Sequence changes in a minibinder against a bacterial C_GCAxxG_C_C family protein

Target sequence: MEKKERKEQLLEKAYKLGFEYEKIYKGCCQSVIAAIHDTLDIQDDSVFKAGNGWAAGGGLTGIGVCGGCIGGSMVLSQLLGRERSNFADPERIRFRSYELTKKLIDAFIKEFGTINCWNIHYIKFGRPYYINDQDEFNKFEDAGGHVDKCTDVVGRAARLAVNLIIDEKLVEL

Starting binder sequence: WRERFRRIADRLEELIDEDPDREFRDRFRDLVEFLRVLVEKLNNPQAIRQFLRDFRDVVARHTDNEELLDAFN

Backbone model:
């Protein structure tokens, strides 16, 4: 099987898992992390747990970066990042990690027009929702938030991250 | 500080409602509604100011109405 065909299979898997994990479990950052982890078989539970707080623009605030983008960056850094045991970083590994995250952000902006959570809601629904409030959450759900809107965002985010991981040769196919 | 943000939301709504374009009005009324929710529920004035800066930037792409753009301040 050509590597391009294998890559397309993995991209489709990443989308499907991200979509389904967001639909079933919710939490856009952890859903993207889990989708990437399971697609590429690179699970790291401490990275998954560390992503918990970055849901819905961070802490459900809506005002920060999309959790799917944050989750993708966290897995990129899992694969290539400064080690705690080498914090002075004489080989400047942290700059390669910064570059990878910039590439992910560029791809995200090309895909969605923005990386900002409330703005993505605005594009998908016609308005943002403050889902830390129960009444707002109910409206979000009635509008299809975890049926086909944010589930699609998370699926697309997981696919973008897997695409970059493969293209940057951070894993062997 | 909360009352000041309520007055900003009120003024924005007034100015948006004066725009003759229905699509413009419909689009930005929903963002004012979100601002009102943040003002009452987020309990962080610095975070609300960040949203207002971002909201203003979105509106500025669709209008040159200086009175409206100044109301974000």

The target site comprised helical residues W118, N119, Y122, D135 and E136, and loop residues T61, I63, N116, G126 to Y130, and D133. All structures and binding effects were computed rather than measured. Each mutant was built from, and compared with, the best design so far. Changes refer to the binder, and contact partners belong to the target.

The first mutant combined D30N in helix 2 with L42Y in the following loop. The starting design could not be placed reliably, so neither old residue had assignable contacts. Predicted affinity increased, and both changes were kept. N30 hydrogen-bonded to the G126 backbone and lay against R127, while Y42 met T61, I63 and Y130. Either the neutral amide or the broad ring may have helped seat the binder.

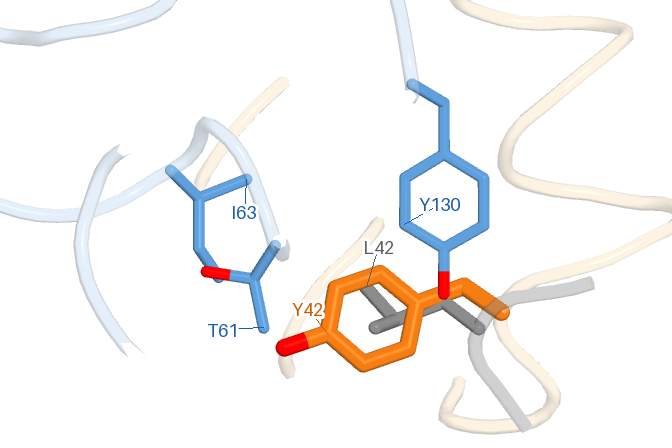
L42Y beside target T61, I63 and Y130, with the old side chain gray, the new one orange and target residues blue. Each close-up shows one of several predicted models, with close polar atoms joined by dashes; the description keeps to bonds found in a majority of the models.

F34I replaced a helix 2 ring resting on W118, P128, Y129 and Y130, and A47D replaced a helix 3 methyl grazing I63. Predicted affinity decreased sharply, and no dependable complex emerged. Isoleucine may have underfilled the aromatic patch, or aspartate may have brought charge too near I63.

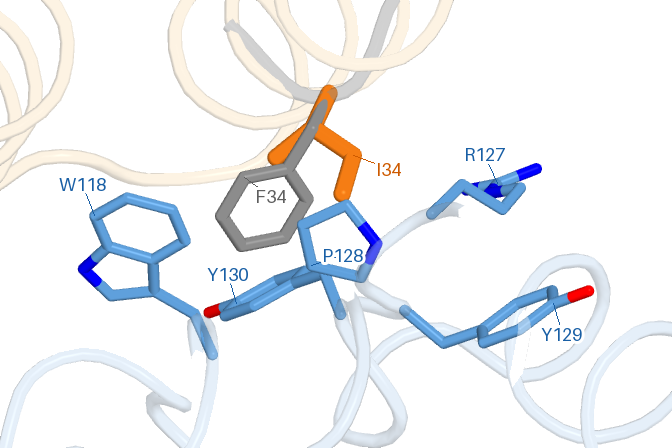
F34I laid onto the earlier pose, with target W118 and R127 to Y130.

V58P altered a helix 3 valine that only brushed W118 and Y122. This change increased predicted affinity and was retained. The compact proline ring settled against Y122 and binder F55 gained contact with W118, although binder R27, N30 and L31 lost interactions. Proline may have adjusted the helix to fit this aromatic surface.

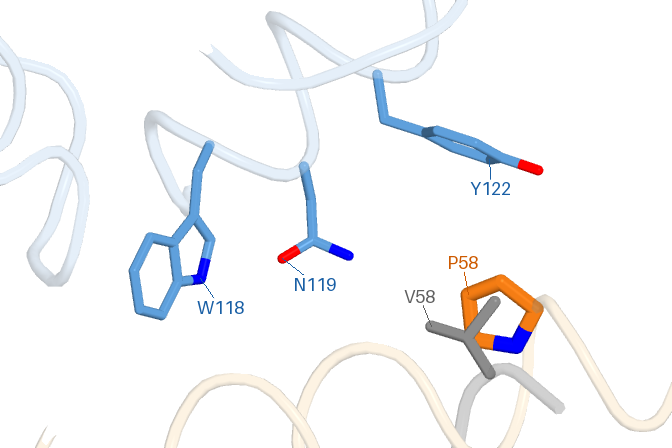
V58P with target W118, N119 and Y122.

A47L and F55A were paired in helix 3, where A47 skimmed I63 and W118, and F55 contacted W118, N119, Y122 and P128. A large decrease in predicted affinity followed, leaving the binding mode undefined. Removing the ring probably opened a cavity, though leucine may also have caused crowding.

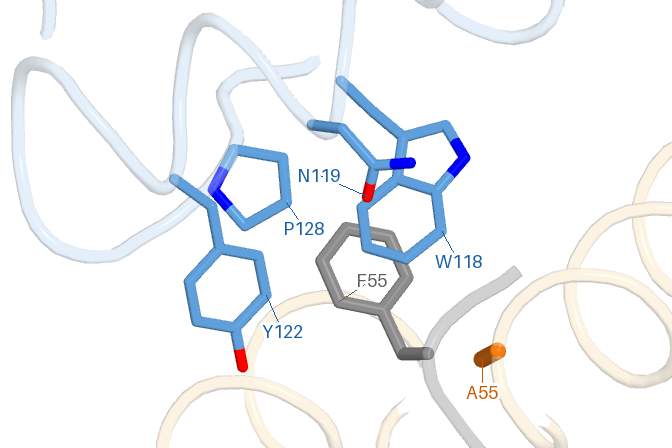
F55A with target W118, N119, Y122 and P128.

Y42S and P58Y replaced the tyrosine against T61 and Y130 and the proline against Y122. Predicted affinity decreased greatly, and the binder's position became uncertain. Serine offers little nonpolar surface, while tyrosine may have been too bulky at 58.

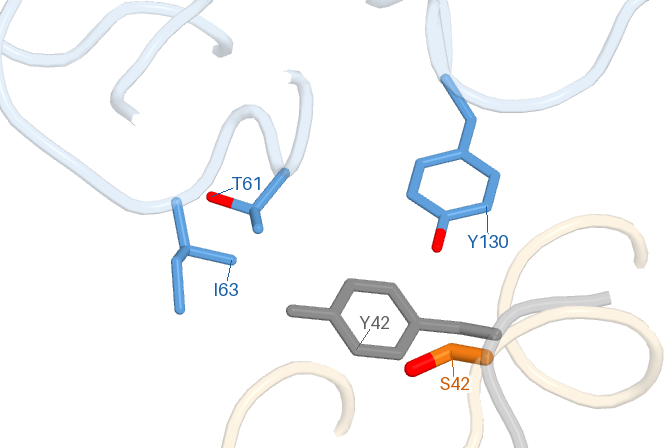
Y42S with target T61, I63 and Y130.

L31E replaced a helix 2 leucine touching Y122. It came with D54S in helix 3, where aspartate hydrogen-bonded to W118 and, through backbone, to N119. The mutant showed a steep decrease in predicted affinity and no reliable placement. Burying glutamate against an aromatic ring was a plausible cost.

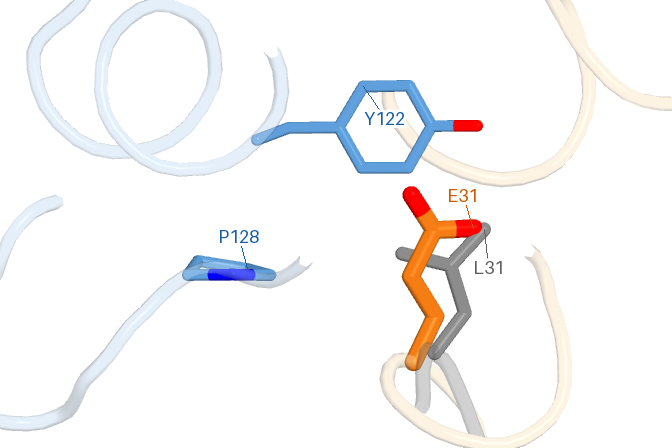
L31E laid onto the earlier pose, with target Y122 and P128.

D54S was next combined with L31Y, again replacing the partners of W118, N119 and Y122. Predicted affinity decreased. Y31 still reached Y122, but S54 made no lasting contact and binder F55 left W118. The milder decrease suggested that position 31 tolerated a ring better than a charge.

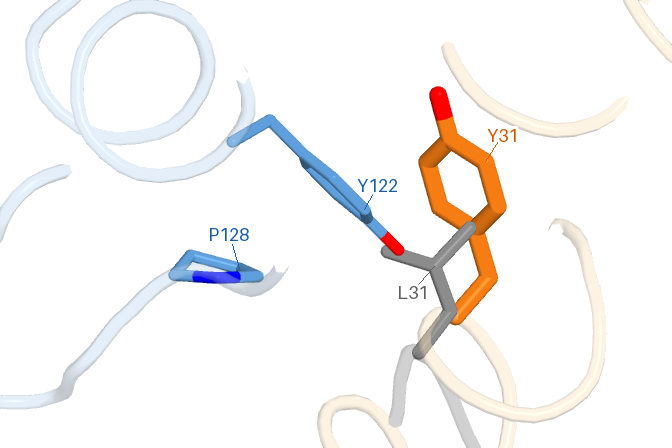
L31Y with target Y122 and P128.

E33Y replaced a helix 2 glutamate that formed salt bridges with R127 and K139 but sat near the like-charged E136. Predicted affinity was essentially unchanged, and E33 stayed. Tyrosine lay along R127 and hydrogen-bonded to K139, so these contacts and relief from repulsion may have offset the lost bridges.

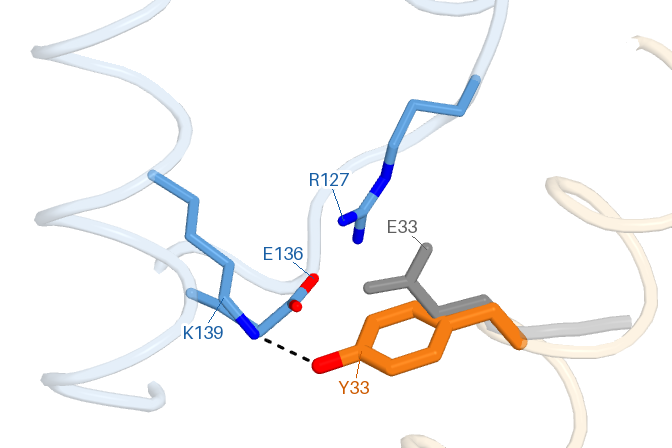
E33Y with target R127, E136 and K139.

N30R and F55R put arginines in place of the asparagine against R127 and the ring amid W118, N119, Y122 and P128. Predicted affinity decreased. The binder shifted, with R30 hydrogen-bonding to the G126 backbone, R55 to N119, and binder L31 leaving Y122. These polar bonds apparently could not replace the nonpolar contacts.

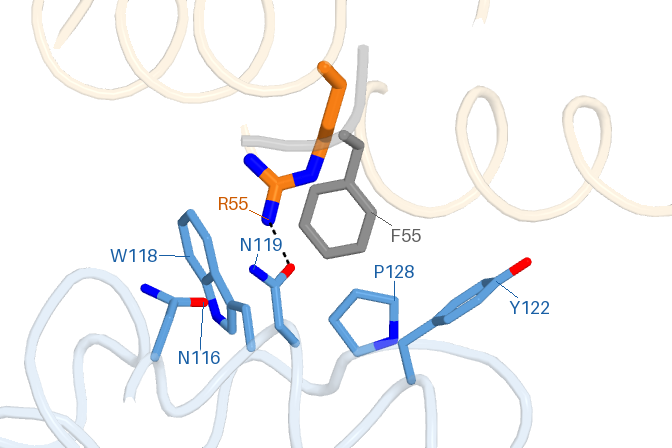
F55R with target N116, W118, N119, Y122 and P128.

F28M changed a helix 2 residue at the fringe of Y122, and H62E a helix 3 residue without a persistent partner. The pair increased predicted affinity and was carried forward. M28 remained peripheral, whereas E62 hydrogen-bonded to Y122. Binder N30 regained the G126 backbone and binder L38 reached Y130. A carboxylate suits a tyrosine hydroxyl, though its contribution was not isolated.

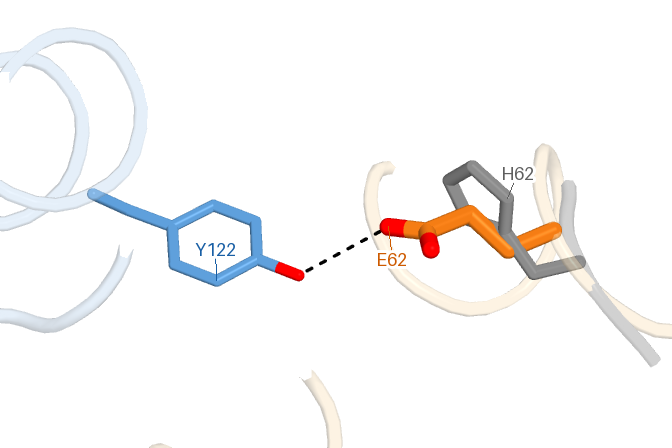
H62E with target Y122.

M28Q and F55H replaced the methionine grazing Y122 and the phenylalanine contacting W118, N119, Y122 and P128. Predicted affinity decreased markedly, and no convincing arrangement was found. Histidine was probably too small and polar for this hollow, although glutamine could have contributed.

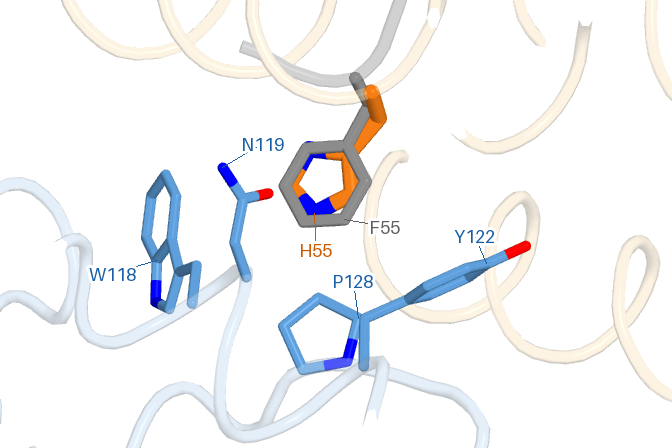
F55H with target W118, N119, Y122 and P128.

Y42P removed the ring against T61, I63 and Y130, while D54Q replaced the aspartate bonded to W118 and N119. A decrease in predicted affinity resulted. Q54 hydrogen-bonded instead to N116 and the I63 backbone, and P42 scarcely reached Y130. The new bonds may not have repaid the lost tyrosine surface.

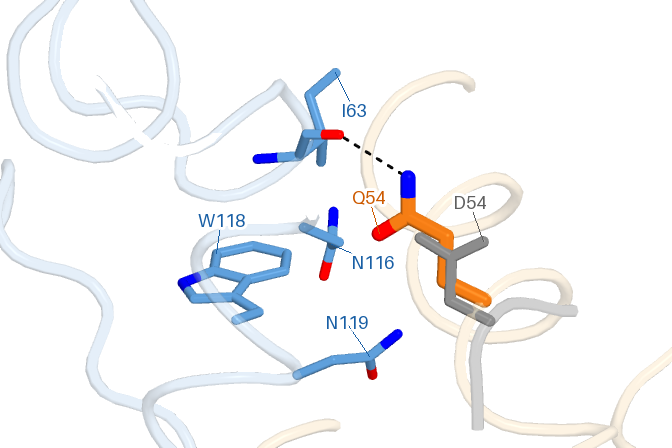
D54Q with target I63, N116, W118 and N119.

F34Y added a hydroxyl to the ring on W118 and P128 to Y130, while A47D replaced the alanine bordering I63 and W118. Predicted affinity decreased sharply, and the complex was poorly defined. The hydroxyl may have lacked room, but A47D accompanied both substitutions at 34 and could have explained both results.

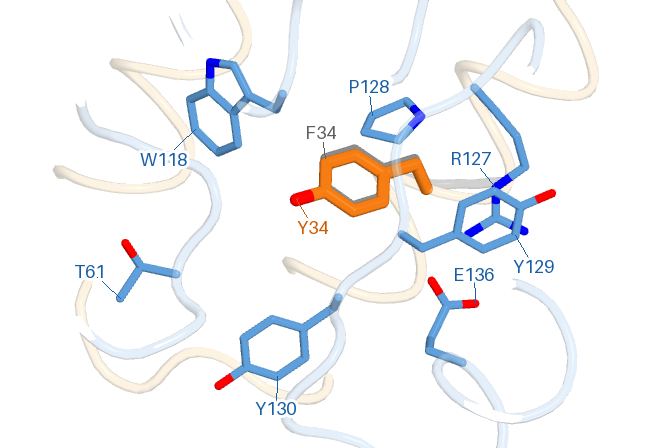
F34Y with target W118 and R127 to Y130 among its surroundings.

L31D and F55W altered neighbors that shared Y122 and P128, with F55 also touching W118 and N119. The decrease in predicted affinity was large, and the binder could not be reliably positioned. An acid again appeared unsuitable at 31, and tryptophan may have overfilled position 55.

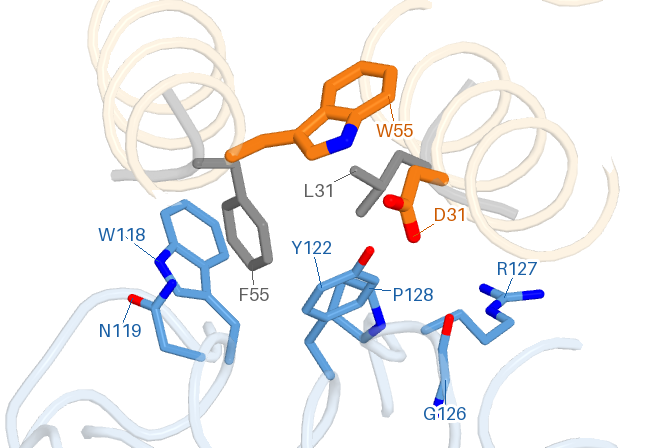
F55W and L31D laid onto the earlier pose, with target W118, N119, Y122 and G126 to P128.

A47V and P58H enlarged residues in light contact with I63 and W118, and with N119 and Y122, respectively. Predicted affinity decreased. V47 fitted against both its partners, but H58 only brushed N119, while binder L38 lost Y130 and binder F55 lost N119. Added bulk may have displaced the helices.

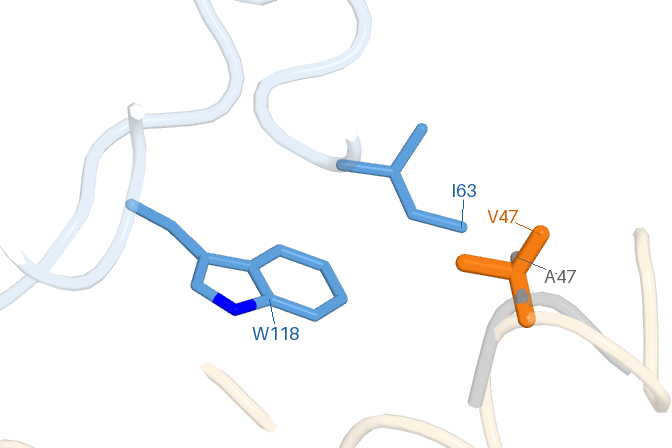
A47V with target I63 and W118.

D19E changed a loop residue with no regular target partner, and V37L a helix 2 valine against Y130 and E136. Predicted affinity increased, and both were adopted. E19 remained uninvolved and L37 kept the same partners. Binder P58 closed onto Y122, while binder E33 lost its salt bridges and its proximity to E136. Leucine may have filled the space better, but the contacts offered no clear explanation.

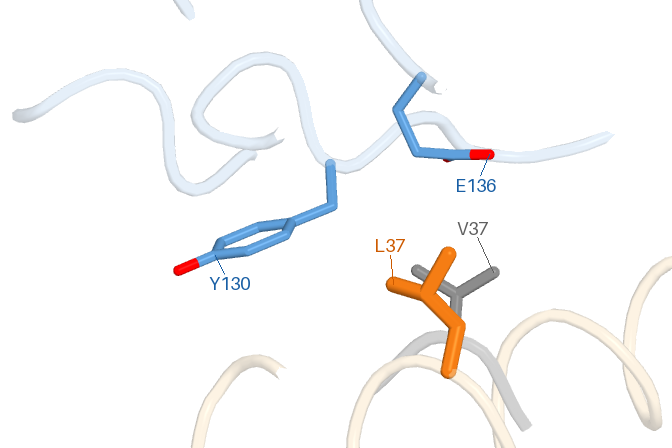
V37L with target Y130 and E136.

V39T, at a helix 2 position without stable target contact, accompanied D54S, which replaced the aspartate engaging W118 and N119. This mutant increased predicted affinity and became the best design so far. T39 gained no partner, and S54 kept only the backbone-mediated bond to N119. Binder K41 gained contact with D133 and a salt bridge to D135, and binder Y42 touched I63. Serine may have allowed closer seating, and its earlier poor showings may have reflected the accompanying changes at 31.

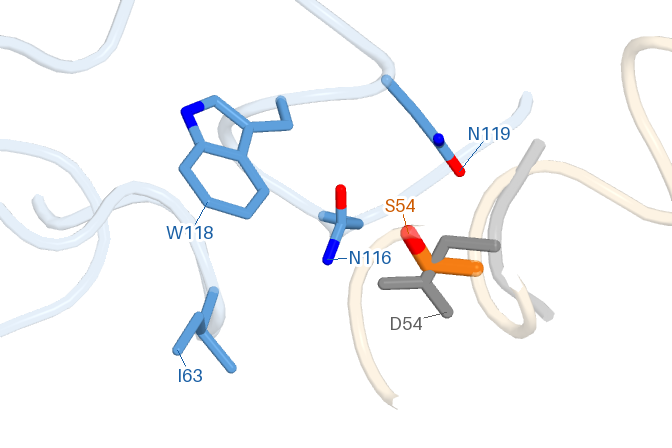
D54S with target I63, N116, W118 and N119.

L38K and Y42K replaced the helix 2 leucine on W118 and Y130 and the tyrosine on T61, I63 and Y130. Predicted affinity decreased steeply, with no trustworthy complex. Charged lysines probably suited this largely nonpolar surface poorly.

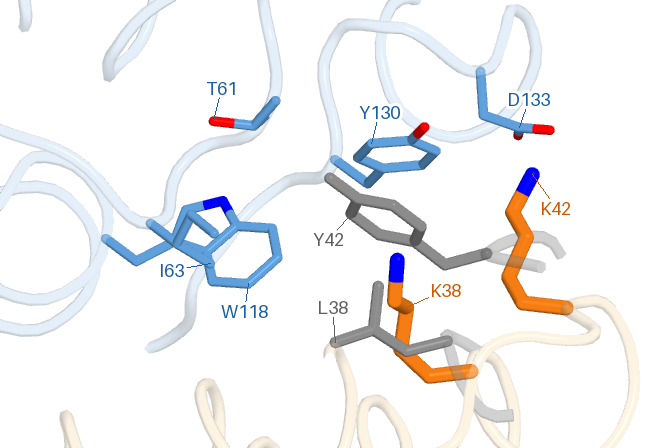
Y42K and L38K with target T61, I63, W118, Y130 and D133.

The best design overall carried D19E, F28M, D30N, V37L, V39T, L42Y, D54S, V58P and H62E. Its predicted affinity was far above that of the start, and its interface was modelled with confidence.

Final binder sequence: WRERFRRIADRLEELIDEEPDREFRDRMRNLVEFLRLLTEKYNNPQAIRQFLRSFRDPVARETDNEELLDAFN

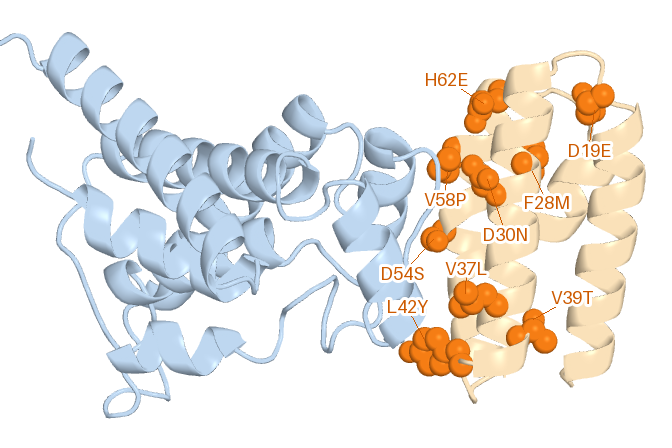
The final complex, with the target pale blue, the binder pale orange and side chains differing from the start as orange spheres.

The predictions favored a hydrophobic binder face over target W118, Y122, P128 and Y130, formed by phenylalanines at 34, 51 and 55 and leucines at 31, 37 and 38. They also favored tyrosine at binder 42, spanning target T61, I63 and Y130, and proline at binder 58 against target Y122. Polar residues suited the rim, where binder N30 met the target G126 backbone, binder K41 paired with target D133 and D135, a small serine at binder 54 met target N119, and binder E62 bonded to target Y122. The salt bridges of binder E33 appeared dispensable.

The predictions disfavored designs with charge at binder 31, 38, 42, 47 or 55, replacement of F34, Y42 or F55, or added bulk at 47 or 58. These cautions all came from paired changes, so each individual position was implicated only by inference.